The target is a bacterial DUF86 domain-containing protein.

Target sequence: MKHPERVEDYLEHMVEAIDRAVSYLGPLNDVGALYQNPQVQDAVVRNIEVIGEAANHIQRMDPTFLEQHPELPWVELRGMRNKITHEYFDVDWQIVWGTVRTDLPILREQIRTLLIEQRHTHDQP

Starting nanobody, numbered sequentially rather than by an antibody scheme: QLQLVESGGGLVQAGGSMRLSCAASRNIDNFEPGWHRQAPGKQRELVAKIRGGTTYYADSVKGRFTISRDNTKNTVYLQMNSLKVEDTAVYYCAAEFRFNGSRYWGQGTQVTVSS

This is the structural model for those sequences.
């Protein structure tokens, strides 16, 4: 994370983390392959944690932004980091599999819409 | 915080139909909606759920009940056809965030099926 601390920067971090998580699972045929691959397990979980960390940063930086965008599940996103931090050894890989393949693509498109809006309104007269 | 409010319950004759609605206070596109029910003296049971693009139904309601959602209205529906006296219960709307298991409940709506 080498960028200035702006809301847009953390939104970009979220998209990048989603893209990495999806990419890491892409070659795997089923969740059984995920169970057998600790490197992919660690990489995917790390990127899910990054999503939660970015959401926490946005809340601290600009809580009004979260209120303005209720289409995203901010509370639940921030909780993803806490889940991993406190319950890593109890990770349910079926849940991770479904999250990455089904839920994160939906979230990615929602965040991309916000990024486009932020870039078009970044300067105010 | 997510609030869920059910409506559409009431009294219906056996063999009849009823549609329940559940209005969410904010966008629930990232949540997995579901309907549960609790008959008197019984434990609450899952009736129907949407997970991704797939729907799941309890065996006792398959072919008779249909869960659906309208994301533009933040609303979840349960269409109940061919109702039986055994379907009598309080019906609860639920929304679950898959990754961390956060689950939100409505206050419930009574469905009574008379013979």
């Amino acid at each position: 994370m080498k960028h200035p601390e702006r809301v847009e920067d953390y939104l970009e971090h979220m998209v990048e983390a989603i893209d990495r998580a999806v990419s890491y699972l892409g070659p795997l045929n089923d969740v059984g392959a995920l169970y057998q691959n600790p490197q992919v397990q660690d990489a995917v979980v790390r990127n899910i944690e990054v999503i939660g960390e970015a959401a926490n940063h946005i809340q601290r930086m600009d809580p009004t932004f979260l209120e303005q965008h209720p289409e995203l599940p901010w509370v639940e996103l921030r909780g993803m980091r806490n889940k991993i931090t406190h319950e890593y050894f109890d990770v349910d890989w079926q849940i991770v599999w479904g999250t990455v393949r089904t839920d994160l693509p939906i979230l990615r498109e929602q965040i991309r819409t916000l990024l486009i809006e932020q870039r078009h309104t970044h300067d105010q007269p | 915080q997510l609030q869920l409010v059910e409506s559409g319950g009431g009294l219906v004759q056996a063999g009849g139909s009823m549609r329940l609605s559940c209005a969410a206070s904010r966008n629930i596109d990232n949540f997995e909606p579901g309907w549960h029910r609790q008959a008197p003296g019984k434990q609450r049971e899952l009736v129907a759920k949407i997970r991704g693009g797939t729907t799941y139904y309890a065996d006792s309601v398959k072919g008779r009940f249909t869960i659906s959602r309208d994301n533009t209205k933040n609303t979840v529906y349960l269409q109940m056809n061919s109702l039986k006296v055994e379907d009598t219960a309080v019906y609860y709307c639920a929304a679950e965030f898959r990754f961390n298991g956060s689950r939100y409940w409505g206050q419930g709506t009574q469905v009574t099926v008379s013979s």

All structures and binding effects described here are computed predictions, not measurements.

## Variant 1: R98L+F99Y

In the binder's CDR3, Arg98 rests against target Ile95 and Gly98 and forms a salt bridge with Asp103. Binder Phe99 nestles among target Ile48, Met80, Lys83, Ile84 and Thr99. With R98L+F99Y, the binder ends up with far worse predicted binding, and no reliable pose emerges. The lost charge or a hydroxyl in a largely nonpolar pocket could be responsible.

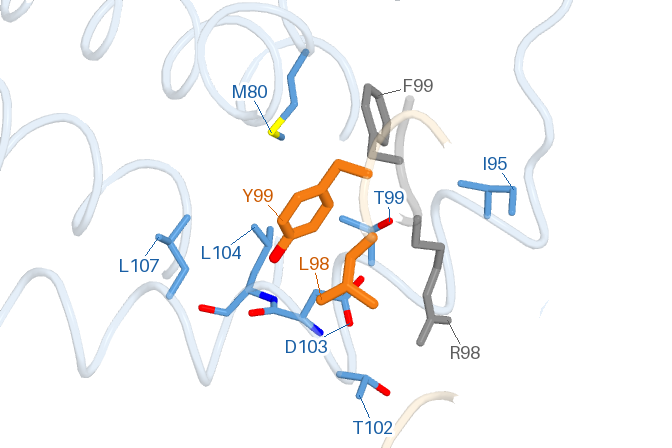
R98L+F99Y laid onto the baseline pose, with old side chains gray, new ones orange and target residues, including Met80, Ile95 and Asp103, blue. The close-ups each come from a single predicted structure, whose polar contacts are dashed; a bond that most other predictions lack is treated as absent in the text.

## Variant 2: R26M+N30Y

In CDR1, Arg26 pairs with target Glu76, while Asn30 touches target Pro73 and hydrogen-bonds to Gln110. R26M+N30Y appears to impair modelled binding severely. The binder cannot be placed with confidence, so lost polar contacts and added bulk are only possible causes.

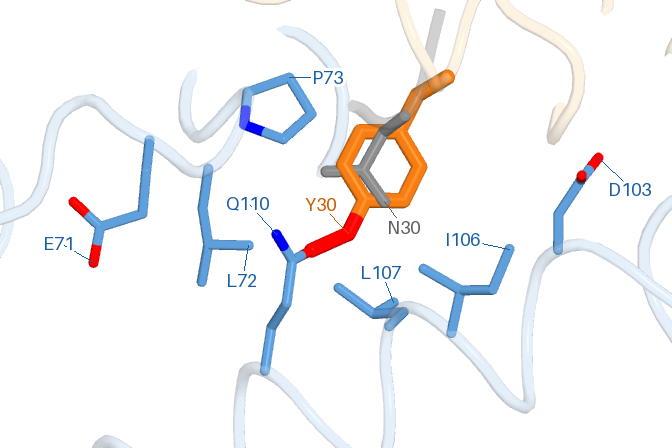
N30Y near target Pro73, Ile106 and Gln110.

## Variant 3: F31I+F97L

Phe31 in CDR1 and Phe97 in CDR3 both lie against target Pro73 and Glu76, and Phe97 also reaches target Met80. The prediction for F31I+F97L is that binding is down. No dependable pose results, but smaller aliphatic side chains may cover this surface less well than rings.

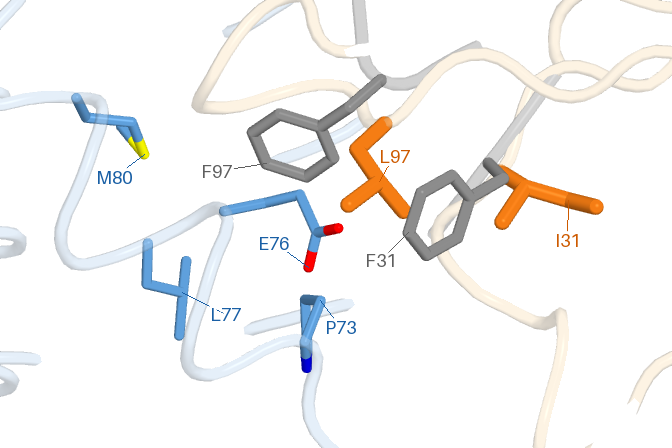
F31I+F97L laid onto the baseline pose beside target Pro73, Glu76 and Met80.

## Variant 4: R98K

This substitution keeps the positive charge that binder Arg98 offers target Asp103. For R98K, the computed call is far worse, and the starting design remains the baseline. The pose is uncertain; in this background, lysine may be a poor substitute for arginine's broad, hydrogen-bonding guanidinium group.

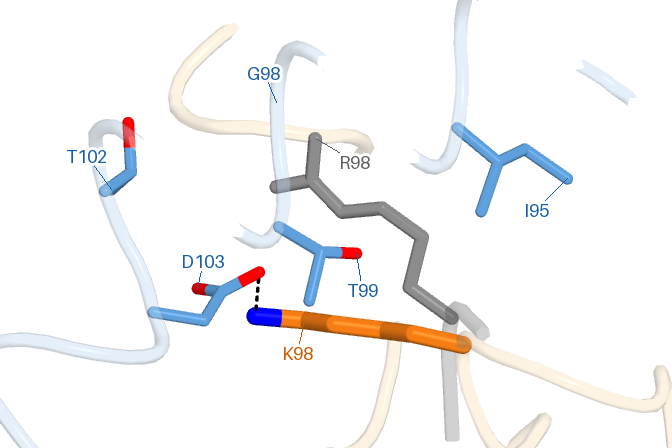
R98K near target Ile95, Gly98 and Asp103.

## Variant 5: Y56D

Tyr56 in CDR2 has no persistent contact with the target. In the Y56D variant, predicted binding is stronger than in the baseline, and the substitution is carried forward. Asp56 makes no persistent contact either, and binder Arg26 loses its salt bridge to target Glu76. The contacts do not explain the gain.

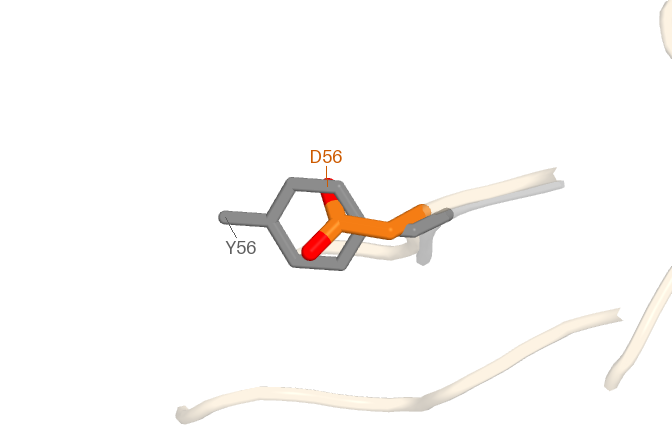
Y56D, with no target residue near enough to draw.

## Variant 6: P33V+R98K

Pro33 in CDR1 makes no regular target contact, whereas binder Arg98 meets target Ile95, Gly98 and Asp103. With P33V+R98K on the binder, predicted affinity increases, and this becomes the baseline.

Val33 stays off the target, and Lys98 only grazes target Ile95 and Asp103. Binder Arg51 gains packing and a backbone hydrogen bond at target Gly98, and Arg26 regains its salt bridge, although Phe97 leaves target Pro73. Since R98K alone fares badly, replacing proline may let the loops settle differently, though Asp56 is now present too.

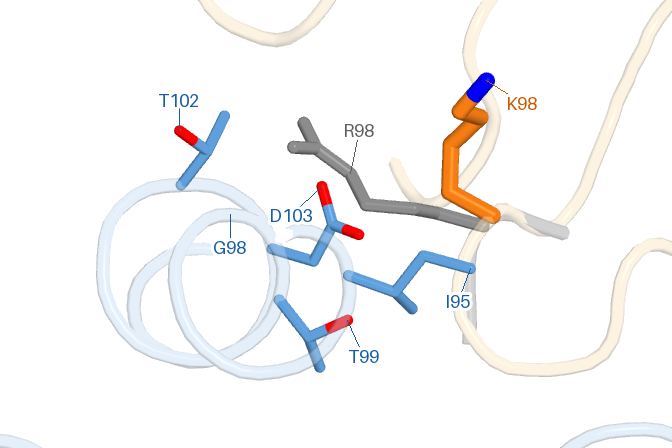
R98K beside target Ile95, Gly98 and Asp103.

## Variant 7: R51H+K98S

Arg51 in CDR2 engages target Gly98 and Thr102 and forms a salt bridge with Asp103; binder Lys98 skims target Ile95 and Asp103. As for R51H+K98S, the binder is predicted to bind far worse. His51 touches target Thr102 and hydrogen-bonds to Asp103 but misses Gly98, while Ser98 remains marginal. Losing arginine's reach and charge is the likelier cause, although the pair does not isolate it.

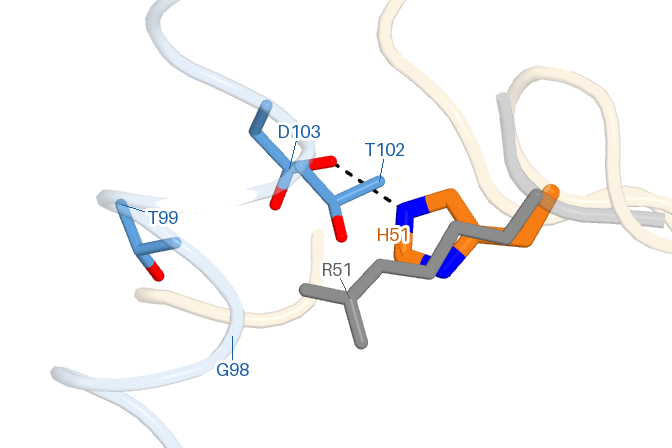
R51H near target Gly98, Thr102 and Asp103.

## Variant 8: I28V+D29L

In CDR1, Ile28 has no stable target contact, and Asp29 brushes target Ile106 and Gln110. I28V+D29L appears to improve modelled binding, and both substitutions join the baseline. Val28 stays clear, Leu29 settles against target Ile106, and binder Asn27 gains a hydrogen bond to the backbone of target Glu71. Leucine plausibly suits a nonpolar neighbour better than a carboxylate does, though Val28 may contribute.

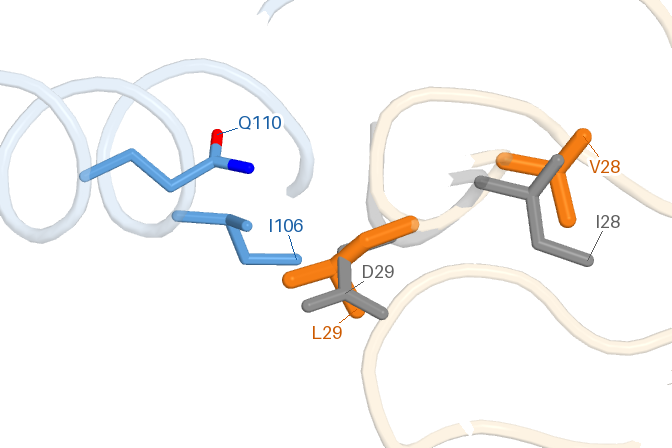
I28V+D29L with target Ile106 and Gln110.

## Variant 9: N100R

Asn100 in CDR3 leans on target Lys83. The call for N100R is that predicted binding is down. Arg100 lies against target Gly79 instead, and binder Asn27 loses its hydrogen bond. A long cationic side chain may be unwelcome beside the target's lysine.

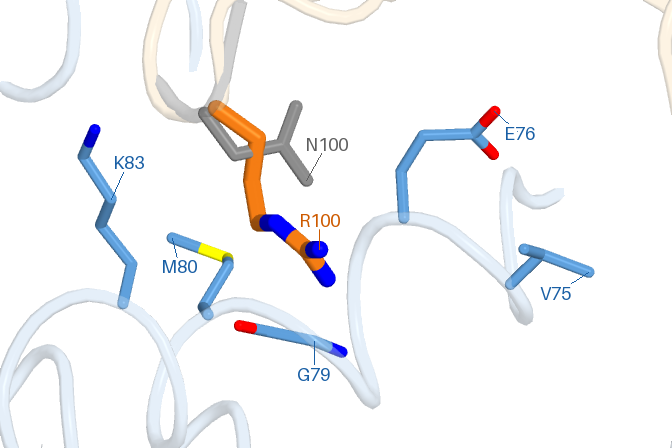
N100R near target Glu76, Gly79 and Lys83.

## Variant 10: L29V+F31K

Binder Leu29 covers target Ile106, and binder Phe31 covers target Pro73 and Glu76. For L29V+F31K, the prediction is far worse. There is no trustworthy pose, but shortening one side chain and charging the other probably strips nonpolar packing from CDR1.

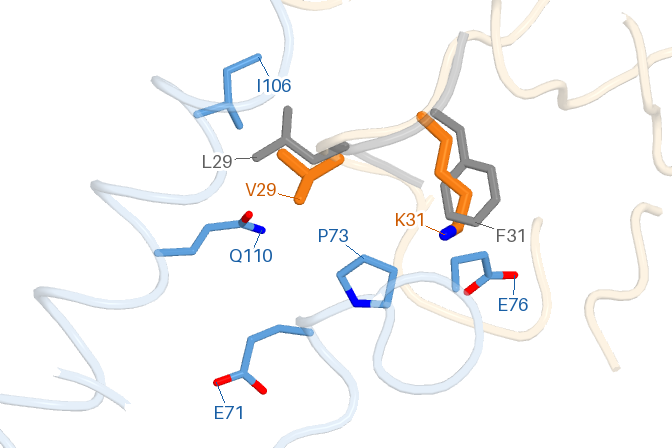
L29V+F31K laid onto the baseline pose near target Pro73, Glu76 and Ile106.

## Variant 11: F31W

This substitution enlarges the binder ring that sits on target Pro73 and Glu76. In the F31W variant, the computed association is weaker than in the baseline. Trp31 keeps only target Glu76. Binder Phe97 trades target Met80 for Pro73, binder Asn100 leaves target Lys83, and binder Asn27 loses its hydrogen bond. The indole seems to disturb the surrounding fit.

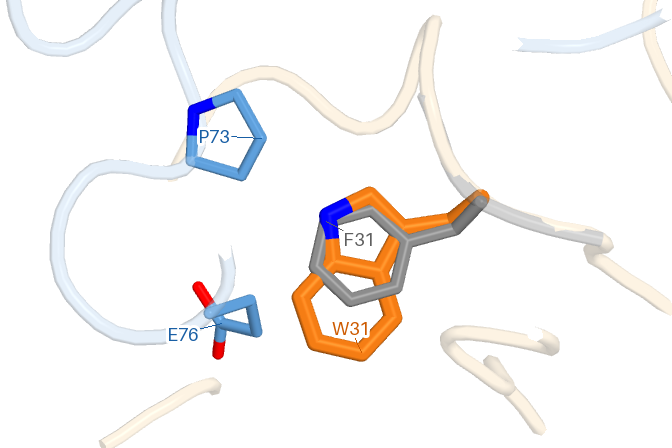
F31W beside target Pro73 and Glu76.

## Variant 12: K98L+F99I

Binder Lys98 lightly touches target Ile95 and Asp103, while Phe99 fills the pocket around target Met80. With K98L+F99I, predicted affinity roughly matches the baseline, which stays unchanged. Leu98 grazes target Ile95, and Ile99 meets target Ile48, Met80, Ile84, Val96 and Thr99. Binder Asn100 also gains a hydrogen bond to the backbone of target Glu76. In this background, the pocket apparently accepts an aliphatic occupant, and position 98 needs no charge.

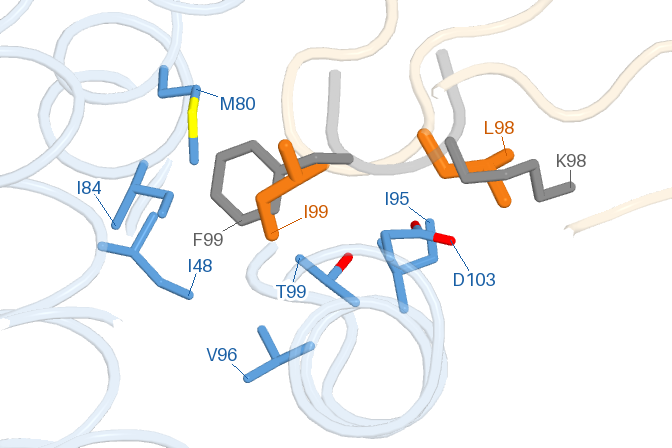
K98L+F99I among target Ile48, Met80, Ile84, Ile95 and Val96.

## Variant 13: L29D+G52S

Binder Leu29 rests on target Ile106, which Gly52 in CDR2 just reaches. With L29D+G52S, the binder ends up with worse predicted binding. Asp29 only skims target Ile106 and Gln110, and Ser52 brushes target Thr102 and Ile106. Binder Asn27 switches its hydrogen bond from target Glu71 to Gln110. Lost leucine packing would agree with variant 8, but the serine may also cost something.

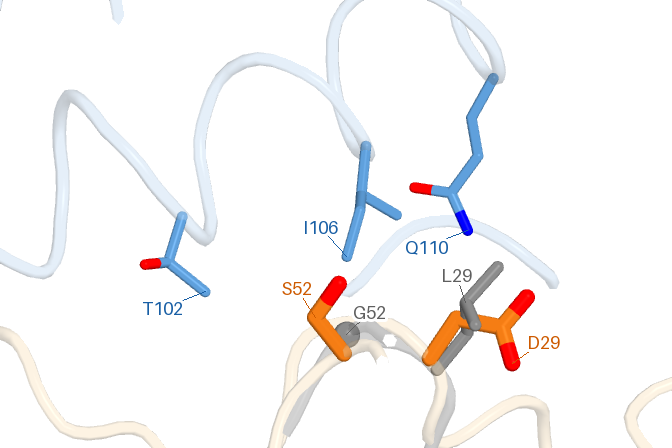
L29D+G52S near target Thr102, Ile106 and Gln110.

## Variant 14: F31Y+F99Q

Binder Phe31 lies on target Pro73 and Glu76, and binder Phe99 occupies the nonpolar pocket. F31Y+F99Q appears to impair computed binding greatly. Tyr31 keeps both partners and adds a hydrogen bond to target Glu76. Gln99 touches target Met80 and hydrogen-bonds to Thr99 but loses Ile48, Lys83 and Ile84. The new hydrogen bonds probably cannot repay the lost hydrophobic burial.

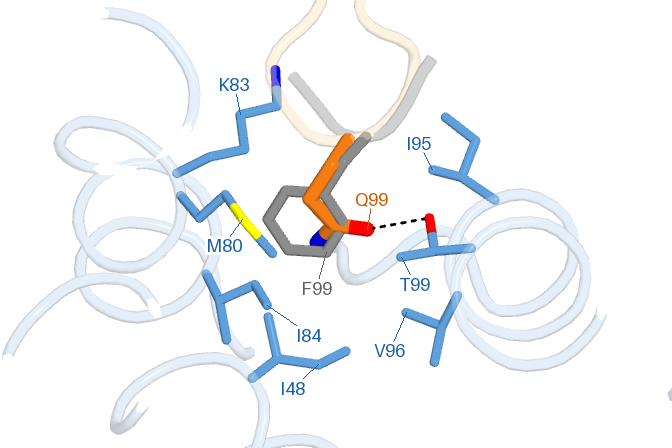
F99Q among target Ile48, Met80, Ile84 and Thr99.

## Variant 15: R26N+R51Y

Binder Arg26 and Arg51 form salt bridges with target Glu76 and Asp103, respectively. The prediction for R26N+R51Y is that binding is down. Asn26 touches target Pro70, while Tyr51 lies against target Thr102 and Asp103, hydrogen-bonding to the latter. Neutral side chains likely complement these acidic sites less well.

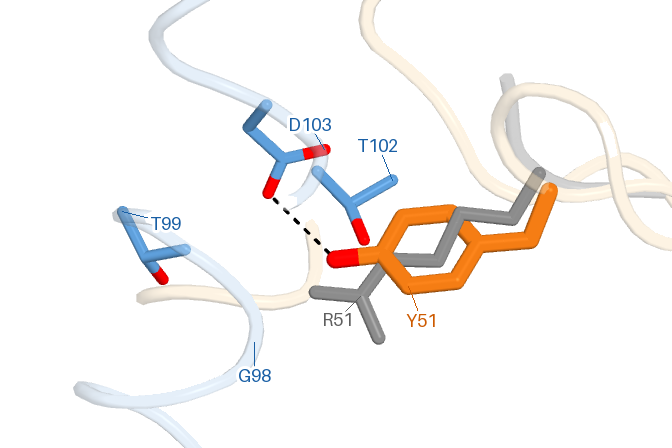
R51Y near target Gly98, Thr102 and Asp103.

## Variant 16: G52W

Binder Gly52 makes only glancing contact with target Ile106. For G52W, the computed call is far worse. Trp52 spreads over target Thr102, Asp103 and Ile106 and hydrogen-bonds to Asp103, but binder Arg51 loses its packing against target Gly98 and Thr102. The bulky ring seems to displace a more valuable neighbour.

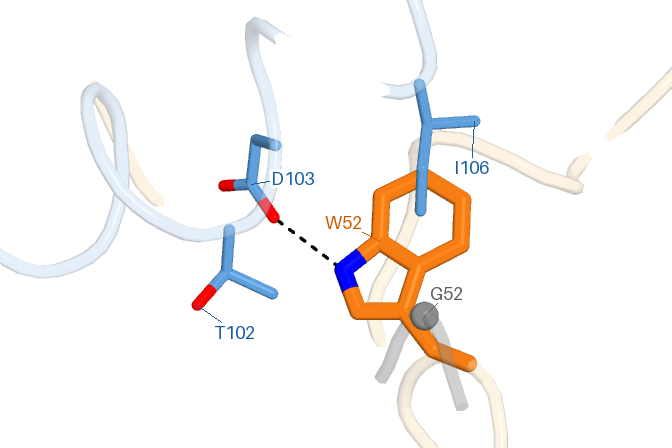
G52W beside target Thr102, Asp103 and Ile106.

## Variant 17: F31L+Y104N

Binder Phe31 spans target Pro73 and Glu76, and Tyr104 in CDR3 hydrogen-bonds to that glutamate. In the F31L+Y104N variant, predicted binding is much weaker than in the baseline. Leu31 retains only target Glu76, Asn104 has no lasting contact, and binder Asn27 loses its hydrogen bond. Either replacement may be too short to reach its former partner.

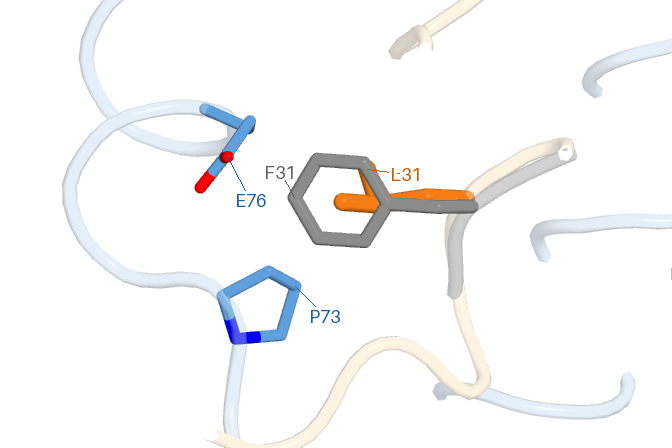
F31L near target Pro73 and Glu76.

## Variant 18: R51L

Binder Arg51 lies along target Gly98 and Thr102, bonding to the Gly98 backbone and pairing with Asp103. With R51L, expected affinity falls far below the baseline. No convincing pose is found. Leucine can supply neither polar interaction, which suggests why every replacement tried here accompanies a loss.

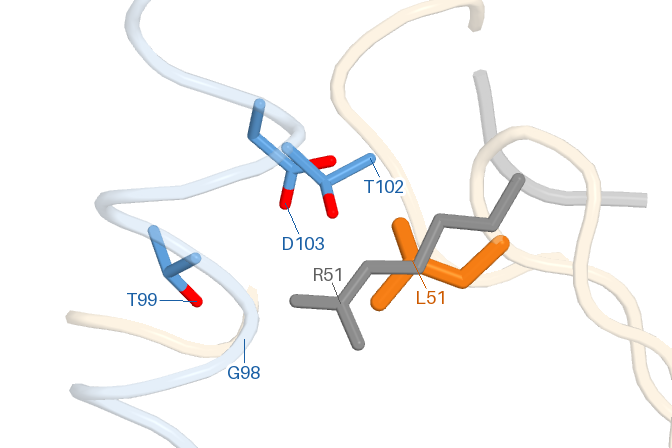
R51L near target Gly98, Thr102 and Asp103.

## What the target wants from a binder

The best design is variant 8, which carries I28V+D29L+P33V+Y56D+R98K. It has a confidently modelled interface and is predicted to bind far better than the start.

Final sequence: QLQLVESGGGLVQAGGSMRLSCAASRNVLNFEVGWHRQAPGKQRELVAKIRGGTTDYADSVKGRFTISRDNTKNTVYLQMNSLKVEDTAVYYCAAEFKFNGSRYWGQGTQVTVSS

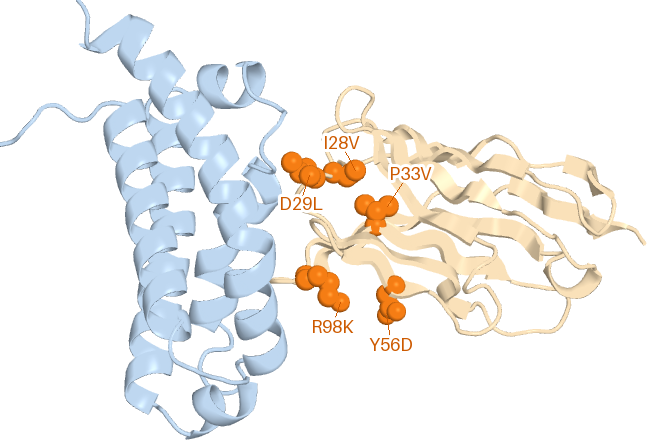
The final complex, with the target pale blue, the binder pale orange and side chains that differ from the start as orange spheres.

The predictions favor arginine at binder position 51, facing target Gly98 and Asp103, with a small neighbour such as Gly52. They favor a hydrophobic residue at 99, phenylalanine or possibly isoleucine, for the pocket lined by target Ile48, Met80 and Ile84. Phenylalanine does best at 31, over target Pro73 and Glu76.

Paired substitutions give less direct support to binder Leu29 against target Ile106, Phe97 against target Met80, and Arg26 and Tyr104 as polar partners for target Glu76. Binder Val33 and Asp56 accompany gains without steady contacts, and position 98 tolerates losing arginine only in designs that have both.

The predictions disfavor removing Arg51, crowding it from position 52, putting a polar residue at 99, enlarging 31 to tryptophan and placing arginine at 100. Added hydrogen bonds seem poor compensation when they displace packing that already fits.